Scientist: Which surface of inositol monophosphatase does this nanobody cover?

Target: MDRAISHDPLVLLARRAAAAGAEVLARRDESKFNTNEKSAAGDWVTDFDRAAEEAIRATIVTTRPNDELTGEEYPSDRPANPSGLRWSIDPLDGTTNFVRNIAYYCSSVAACEKTEDGIERWVAAAIVAPALHVEYFAGRGLGAWKQDLHTGKITQLHGPADTEARILATGFGYDPERREFQASVLQEVIGDYVNVRRLGSAALDLCLVAEGALDAYAEFGTREYDWAAGALIAEEAGTLVGRPVGYPGWQYAGLVDSSKLPMPE

Starting nanobody: EVQLVESGGGVVQPGRSLRLSCAASGFLFFIYFMHWVRQAPGKGLEWIGNIDSLGDTNYNPSLKSLVTISRDDSTNTLYLQMNSLRAEDTAIYYCARFDDYRNGRYYWGKGTLVTVSS

Here is the predicted structure of the unmutated complex.
């Protein structure tokens, strides 16, 4: 394990924060509460989203009260005396998988700072998938790493091998018009790959590219909190990464020909 | 509907201990942070501390040695143990659940009055 990353204060905080969110998600099976109130999908998930985001935010604020927080469930939090560091939070990536008890979901946390020219630079990231018992984390210039939470084993990630037999991961939005566009692009690019995966978590797809289990990931229309941590992790694993310029746009990592990723008309 | 109901307040002598309870309903209590807040007569709100879903606590540094927060997820109940009570601990005590971090909004109970006097 690289000793520099094990002592980096921002990476350590990202890891603790992502773990705090994931610990809330890990209690999913305890929510097999006897609810004669209905087992309607979605309603109880809002409690998990909010509780996980509160856990993440509380962890960060305890150590760094002047950092800006942005996330999926709560509005942006700008402190009165900002430090110049901002956290992008997704308490639950893979919401449908979480509802359906498919183990592919996570909490995702990343920090960025603004350079003198106003460009945002991502500096720390952590993703914890409690049902998969895995953590991914990275720091700018410190590499990308995976921890097996059963054994504690930590390994450095190096992206996919250069191969002809490539697997592409992607995702689809909830808006039917967006799904049609995403499907049309997939039709154009699928010939470059031997197979496709639609696993249900953008953050985890980016991590799988970082560890070389997937060769490519590309998705249109994701939000910053979906890609911020995973993009840094994949980038620090040495893979090509594209971040959207605006919304909606493309995010991608790995063995992707980005010239084949159009914007909709 | 989120509901929080505090109980256990009353008149207590200085130096004594008191335990407050908060019954929660209408949400998945066991996964939320829960907070205690108090308001002394004529004063603003003072945060006492919180407890996360795993039972880990954080306290206002000025009160840390005097209070203990605990929870029982099987009964959806939050507790505040107060020791060595002083006249300045006279206040309405509220339990709260976070609703909106940025705006500082919480779901609040109606509070329970604690009066510390001889």
């Amino acid at each position: 394990m690289d000793r520099a990353i094990s002592h980096d204060p921002l990476v350590l905080l990202a890891r603790r924060a992502a773990a705090a969110g994931a610990e809330v998600l890990a209690r999913r099976d305890e929510s097999k509460f006897n609810t004669n109130e209905k087992s309607a999908a979605g309603d109880w998930v809002t409690d998990f989203d909010r509780a996980a985001e509160e856990a993440i935010r509380a962890t960060i604020v305890t150590t760094r009260p002047n950092d800006e927080l942005t996330g999926e469930e709560y509005p942006s939090d700008r402190p009165a005396n900002p430090s110049g560091l901002r956290w992008s939070i997704d308490p639950l990536d893979g919401t449908t998988n979480f509802v359906r008890n498919i183990a592919y979901y996570c909490s995702s946390v990343a920090a960025c700072e603004k350079t003198e020219d106003g460009i945002e630079r991502w500096v720390a990231a952590a993703i914890v998938a409690p049902a998969l018992h895995v953590e991914y984390f990275a720091g700018r210039g410190l590499g990308a790493w995976k921890q097996d939470l059963h054994t504690g084993k930590i390994t450095q990630l190096h992206g996919p091998a250069d191969t002809e037999a490539r697997i592409l991961a992607t995702g689809f939005g909830y808006d039917p018009e967006r799904r049609e566009f995403q499907a049309s692009v997939l039709q154009e690019v699928i010939g470059d790959y031997v197979n496709v995966r639609r696993l249900g978590s953008a953050a985890l797809d980016l991590c799988l590219v970082a560890e070389g289990a997937l060769d490519a990931y590309a998705e249109f229309g994701t939000r910053e909190y979906d890609w911020a941590a995973g993009a840094l992790i994949a980038e620090e694993a040495g893979t090509l990464v594209g971040r959207p310029v605006g919304y909606p746009g493309w995010q991608y990592a790995g063995l992707v020909d980005s010239s084949k990723l159009p914007m909709p008309e | 509907e989120v509901q929080l109901v505090e109980s256990g307040g009353g008149v207590v002598q200085p130096g004594r201990s008191l335990r407050l309870s908060c019954a929660a309903s209408g949400f998945l209590f066991f996964i939320y942070f829960m907070h205690w807040v108090r308001q002394a007569p004529g004063k603003g709100l003072e945060w006492i501390g919180n407890i996360d879903s795993l039972g880990d606590t954080n306290y206002n540094p000025s009160l840390k040695s005097l209070v203990t927060i605990s929870r029982d997820d099987s009964t959806n109940t939050l507790y505040l143990q107060m020791n060595s009570l002083r006249a300045e601990d006279t206040a309405i005590y509220y339990c709260a659940r976070f609703d909106d971090y940025r705006n500082g909004r919480y779901y609040w109970g109606k509070g329970t009055l604690v009066t510390v006097s001889s």

Colleague: A largely helical face and its neighbouring loops, where charged target residues such as R27, D47 and E54 mix with nonpolar V24, F48 and A51. Every structure and binding outcome here is a computer prediction, not a measurement. Numbering runs sequentially along each chain, without an antibody scheme.

Scientist: D99V changes a CDR3 aspartate that grazes target R50 and Y74. Does this variant outperform the starting design, our baseline?

Colleague: Yes, it is predicted to bind far better, and becomes the baseline. Valine only brushes target A58, while binder Y32 gains a hydrogen bond to the backbone of target D47 and packing against E54. Shedding a negative charge may help the loop settle on this acid-rich surface.

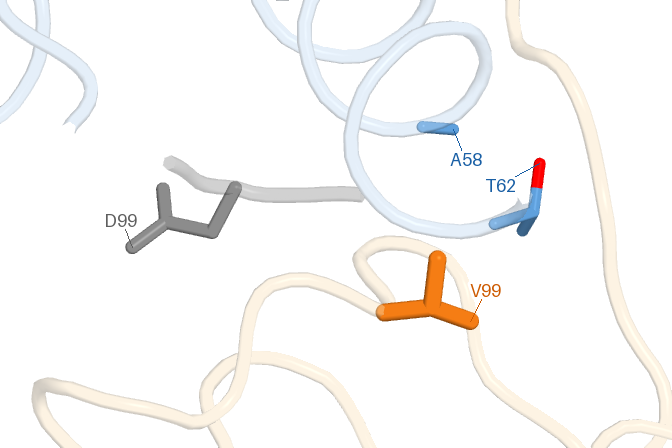
D99V near target A58 and T62, with the old binder laid onto the new pose, the old side chain gray, the new orange and target residues blue. Only one of the repeated predictions is pictured each time, with dashes for its possible hydrogen bonds; the description keeps to bonds found in a majority of the models.

Scientist: In CDR3, F98 rests against target E54, R57 and Y74. Tell me what F98L does to affinity.

Colleague: It lowers predicted affinity sharply. Leucine keeps only a glancing contact with target E54, probably lacking the ring's breadth to span all three residues.

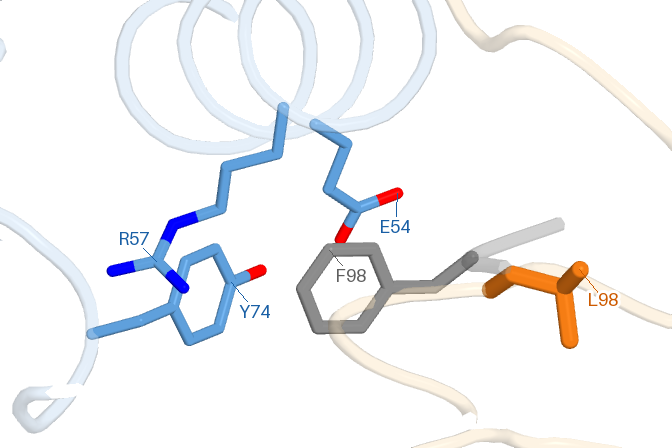
F98L with target E54, R57 and Y74.

Scientist: CDR1's F30 lies against target R27, E30 and K32, with a backbone hydrogen bond to R27. Does F30E leave binding better or worse?

Colleague: Neither; predicted binding is about equal, so phenylalanine stays. Glutamate keeps the backbone bond and forms salt bridges with target R27 and K32, but sits near target E30. Repulsion and lost packing may cancel the attraction.

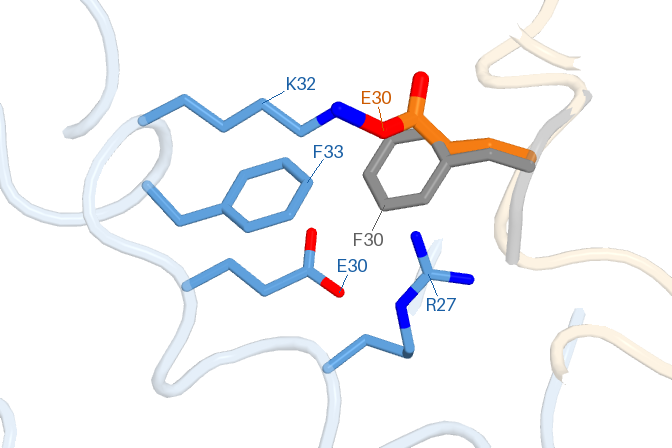
F30E with target R27, E30, K32 and F33.

Scientist: CDR2's S53 makes a backbone hydrogen bond to target R27. True or false: S53E weakens binding.

Colleague: True, modelled binding is weaker. Glutamate retains that bond and meets target V24, but approaches the like-charged E23. The pose shifts, and binder I31 and Y32 lose some contacts, plausibly through that repulsion.

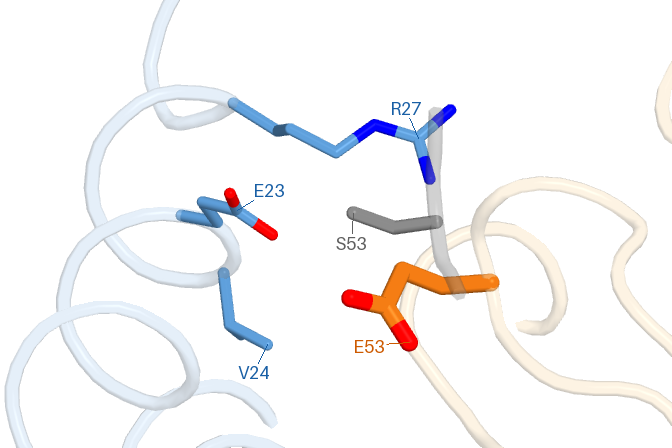
S53E with target E23, V24 and R27.

Scientist: CDR3's N103 leans on target D77. If we make N103S, do we lose affinity?

Colleague: No, predicted affinity is kept, and the baseline stands. The shorter serine hardly reaches target D77, suggesting that this packing contributes little.

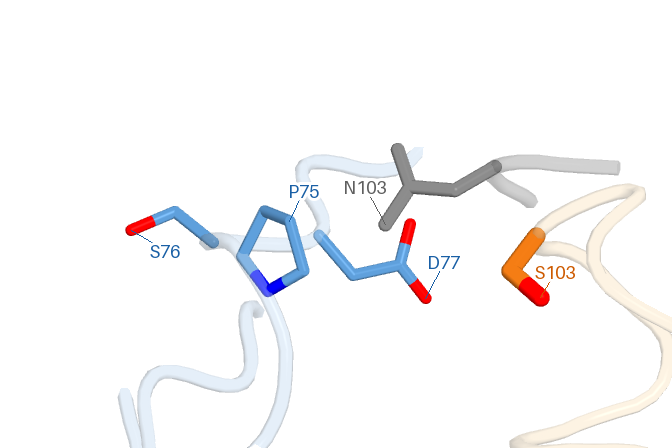
N103S with target P75, S76 and D77.

Scientist: CDR1's I31 nestles among target V24, D47, F48 and A51. What is the expected affinity change for I31E?

Colleague: A large decrease. The variant cannot be placed reliably on the target, so its contacts are unknown. Pushing a carboxylate into a mostly nonpolar patch beside target D47 is likely costly.

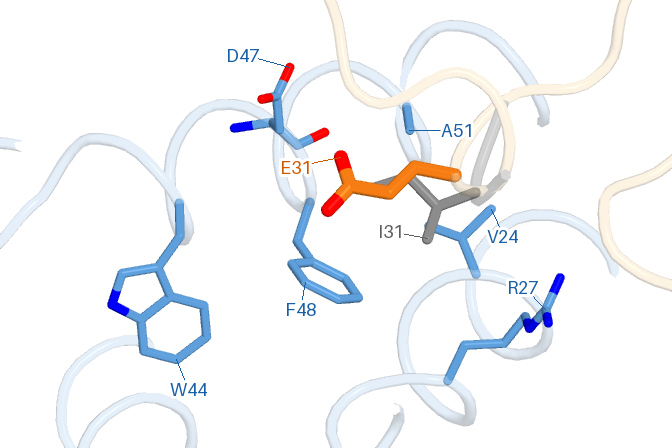
I31E laid onto the earlier design's pose, with target V24, D47, F48 and A51.

Scientist: Next door, binder Y32 hydrogen-bonds to both the side chain and backbone of target D47, and also contacts R50, A51 and E54. Does Y32L outperform the baseline?

Colleague: No, it is predicted to underperform by a wide margin. Leucine still touches target D47, R50 and A51, but both hydrogen bonds vanish and the pose moves. Binder R97 also loses its salt bridge to target E54. Tyrosine's ring and hydroxyl probably hold the nanobody in register.

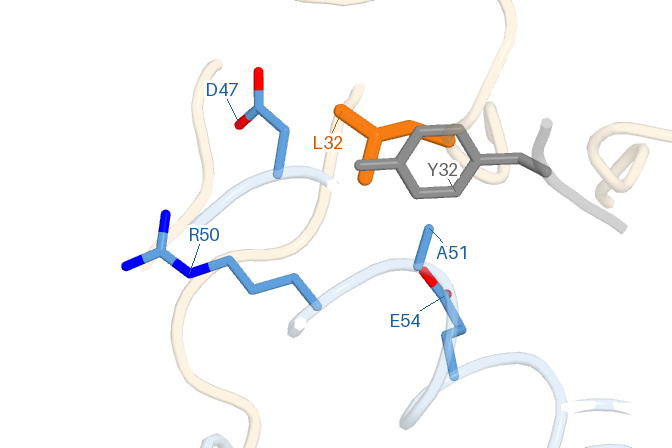
Y32L with target D47, R50, A51 and E54.

Scientist: CDR3's R102 hydrogen-bonds to the target backbone at P65 and D67, forms a salt bridge with D77 and touches P79. What does R102M do to affinity?

Colleague: It lowers computed affinity. Methionine merely skims target V61, P65 and D77. It is long, but lacks arginine's charge and hydrogen-bond donors, which probably secure these target loops.

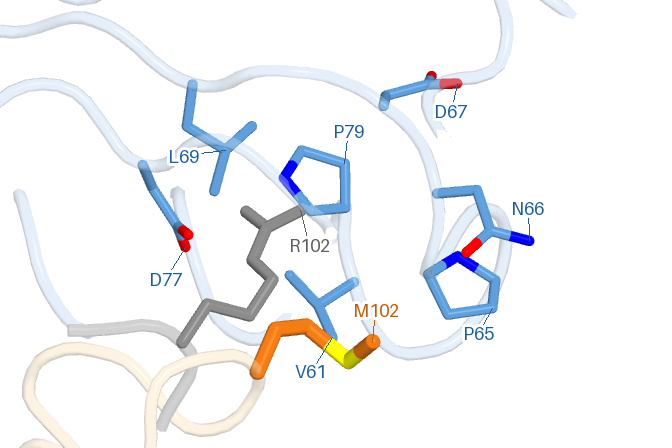
R102M with target V61, P65, D67, D77 and P79.

Scientist: Back to binder F98, against target E54, R57 and Y74. Tell me whether F98R leaves binding better or worse.

Colleague: Far worse, as modelled. Arginine scarcely meets target E54 and makes no salt bridge with it, and the pose shifts. Taken with leucine, this suggests that neither hydrophobicity alone nor positive charge replaces the aromatic ring.

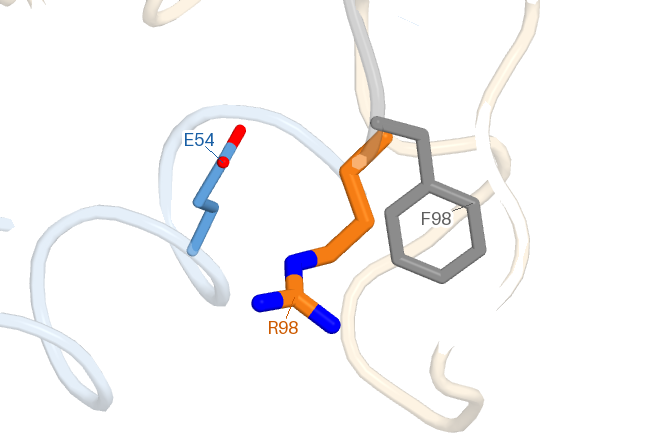
F98R with target E54, the old binder laid onto the new pose.

Scientist: CDR3's Y106 has no lasting contact with the target. True or false: Y106G makes a weaker binder.

Colleague: False, it is predicted to bind more strongly, and the edit joins the baseline. Glycine has no lasting contact either, though binder Y101 gains target V61 while binder F98 loses target Y74. The loop may rearrange, but the contacts don't settle the cause.

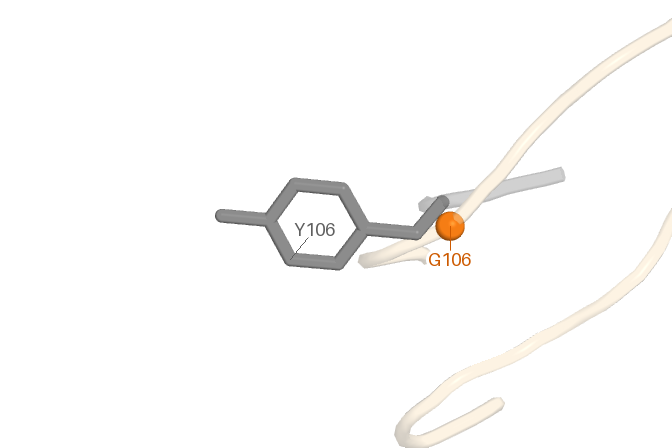
Y106G, with no target residue close enough to draw.

Scientist: The binder's F33, in CDR1, sits against target A55 and A58. If we make F33I, do we lose affinity?

Colleague: No, we gain predicted affinity, and the edit is carried forward. Isoleucine contacts target E54 and A55, and binder R97 now packs against E54 too. A compact, branched side chain may fit this helix more snugly.

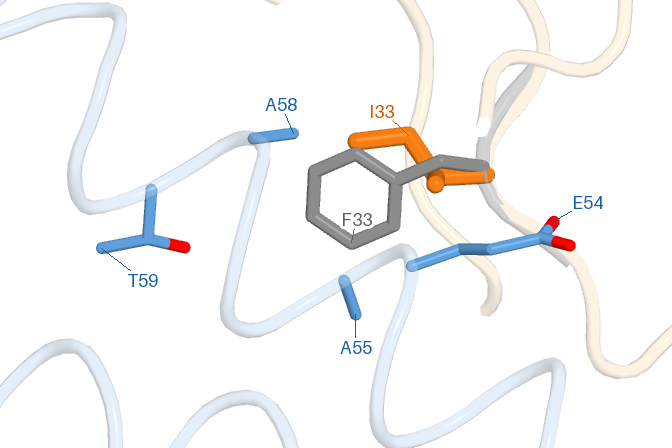
F33I with target E54, A55, A58 and T59.

Scientist: CDR3's R105 forms a salt bridge with target D77. What affinity change is expected for R105K?

Colleague: None to speak of, so arginine stays. Lysine keeps the charge but holds no stable target contact, hinting that the bridge is dispensable.

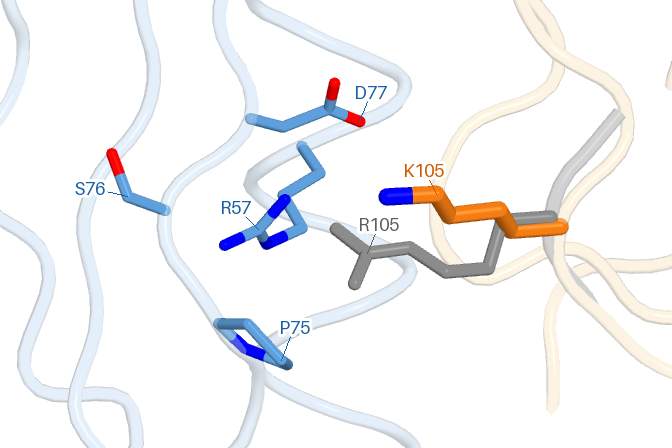
R105K with target R57, P75, S76 and D77.

Scientist: R105N removes the charge from that same partner of target D77. Does this variant outperform the baseline?

Colleague: No, they are predicted to perform alike. Asparagine also makes no persistent contact, so even the charge seems unnecessary here. The baseline is unchanged.

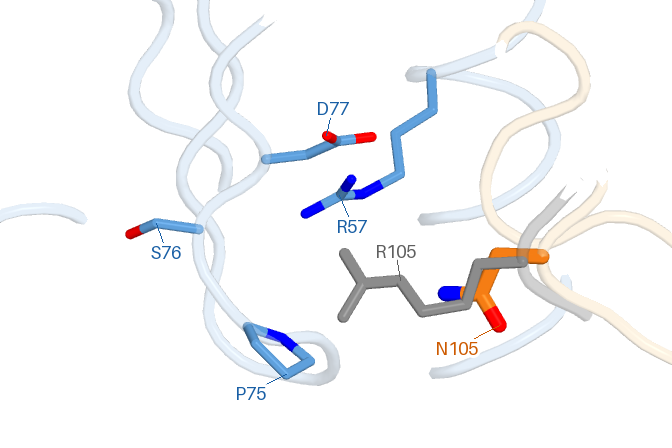
R105N with target R57, P75, S76 and D77.

Scientist: CDR2's L54 rests on target E23. Tell me what L54V does to affinity.

Colleague: It leaves modelled affinity about the same, and leucine stays. Valine still reaches target E23, so the smaller side chain apparently suffices.

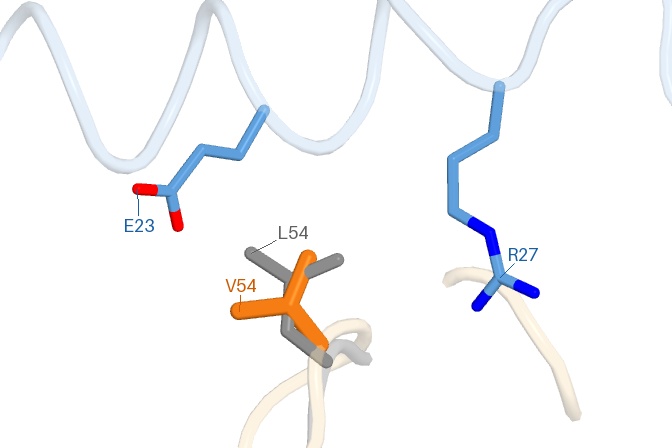
L54V with target E23 and R27.

Scientist: CDR3's Y101 lies against target V61. Is binding better or worse with Y101H?

Colleague: Neither; it looks about equal in the prediction, and tyrosine remains. Histidine only grazes target V61 and T62, so close packing here probably adds little.

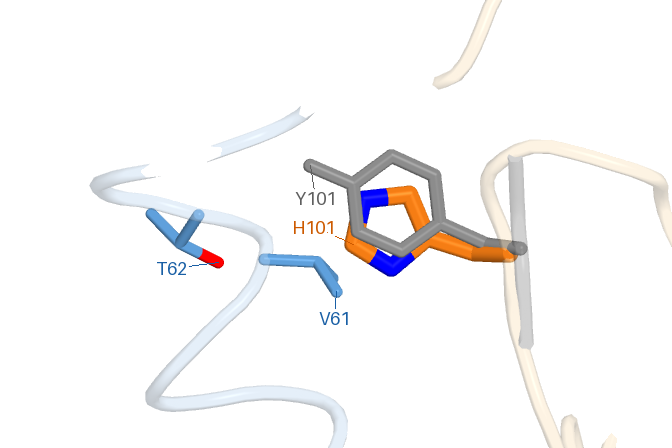
Y101H with target V61 and T62.

Scientist: In the current baseline, binder V99 packs against target R57 and Y74. True or false: V99I weakens binding.

Colleague: False; computed binding barely shifts, and valine stays. Isoleucine meets the same two residues, suggesting that either branched, nonpolar side chain serves.

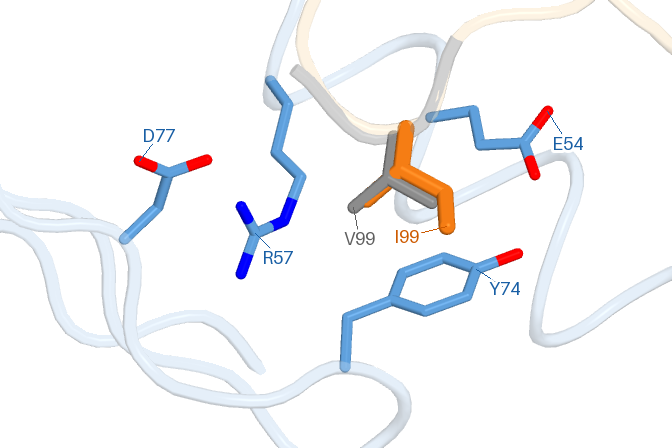
V99I with target E54, R57, Y74 and D77.

Scientist: CDR3's D100 touches target D77, bringing two negative charges together. If we make D100G, do we lose affinity?

Colleague: Yes, predicted affinity falls. Glycine makes only faint contacts with target R57, V61, L69 and D77. Binder V99 and R102 lose packing against target R57 and P65, respectively, and binder N103 loses its hydrogen bond to target D77. Added flexibility may unsettle the loop, outweighing any relief from repulsion.

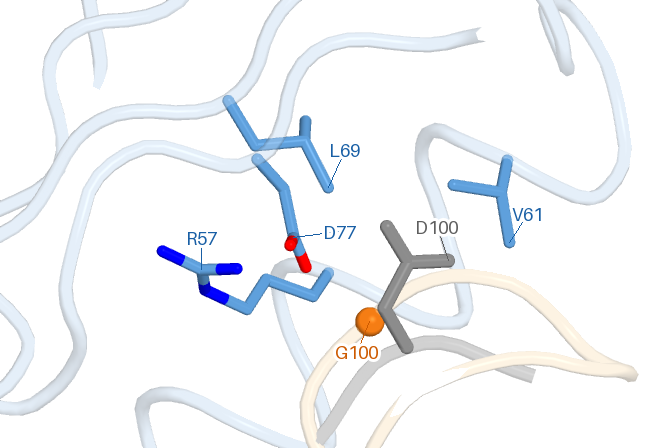
D100G with target R57, V61, L69 and D77.

Scientist: Which design ranks highest overall?

Colleague: D99V/Y106G/F33I, which is predicted to bind far better than the start, with a confidently modelled interface.

Its sequence: EVQLVESGGGVVQPGRSLRLSCAASGFLFFIYIMHWVRQAPGKGLEWIGNIDSLGDTNYNPSLKSLVTISRDDSTNTLYLQMNSLRAEDTAIYYCARFVDYRNGRGYWGKGTLVTVSS

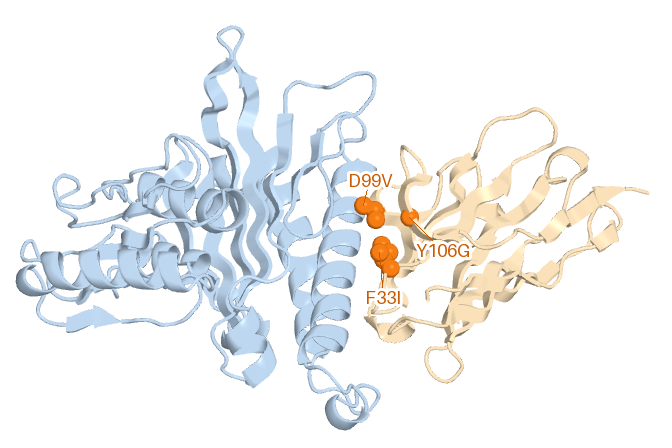
The whole final complex, with the target pale blue, the binder pale orange and the side chains that differ from the start as orange spheres.

Scientist: So what does this target want from a binder?

Colleague: The predictions favor an interface carried by CDR1 and CDR3. In CDR1, they favor nonpolar I31 against target V24, F48 and A51, a hydrogen-bonding tyrosine at 32 for target D47, and isoleucine over phenylalanine at 33. In CDR3, they favor an aromatic ring at 98, a branched nonpolar residue at 99, and arginine at 102 to bond with the target backbone. Glycine is favored over tyrosine at binder position 106, but disfavored against aspartate at 100.

They argue against acidic side chains at binder positions 31, 53 and 99, and against trading away the rings at 32 and 98. Binder positions 30, 54, 101, 103 and 105 tolerate the edits tried, even where salt bridges appear or vanish, so a visible contact need not add predicted affinity.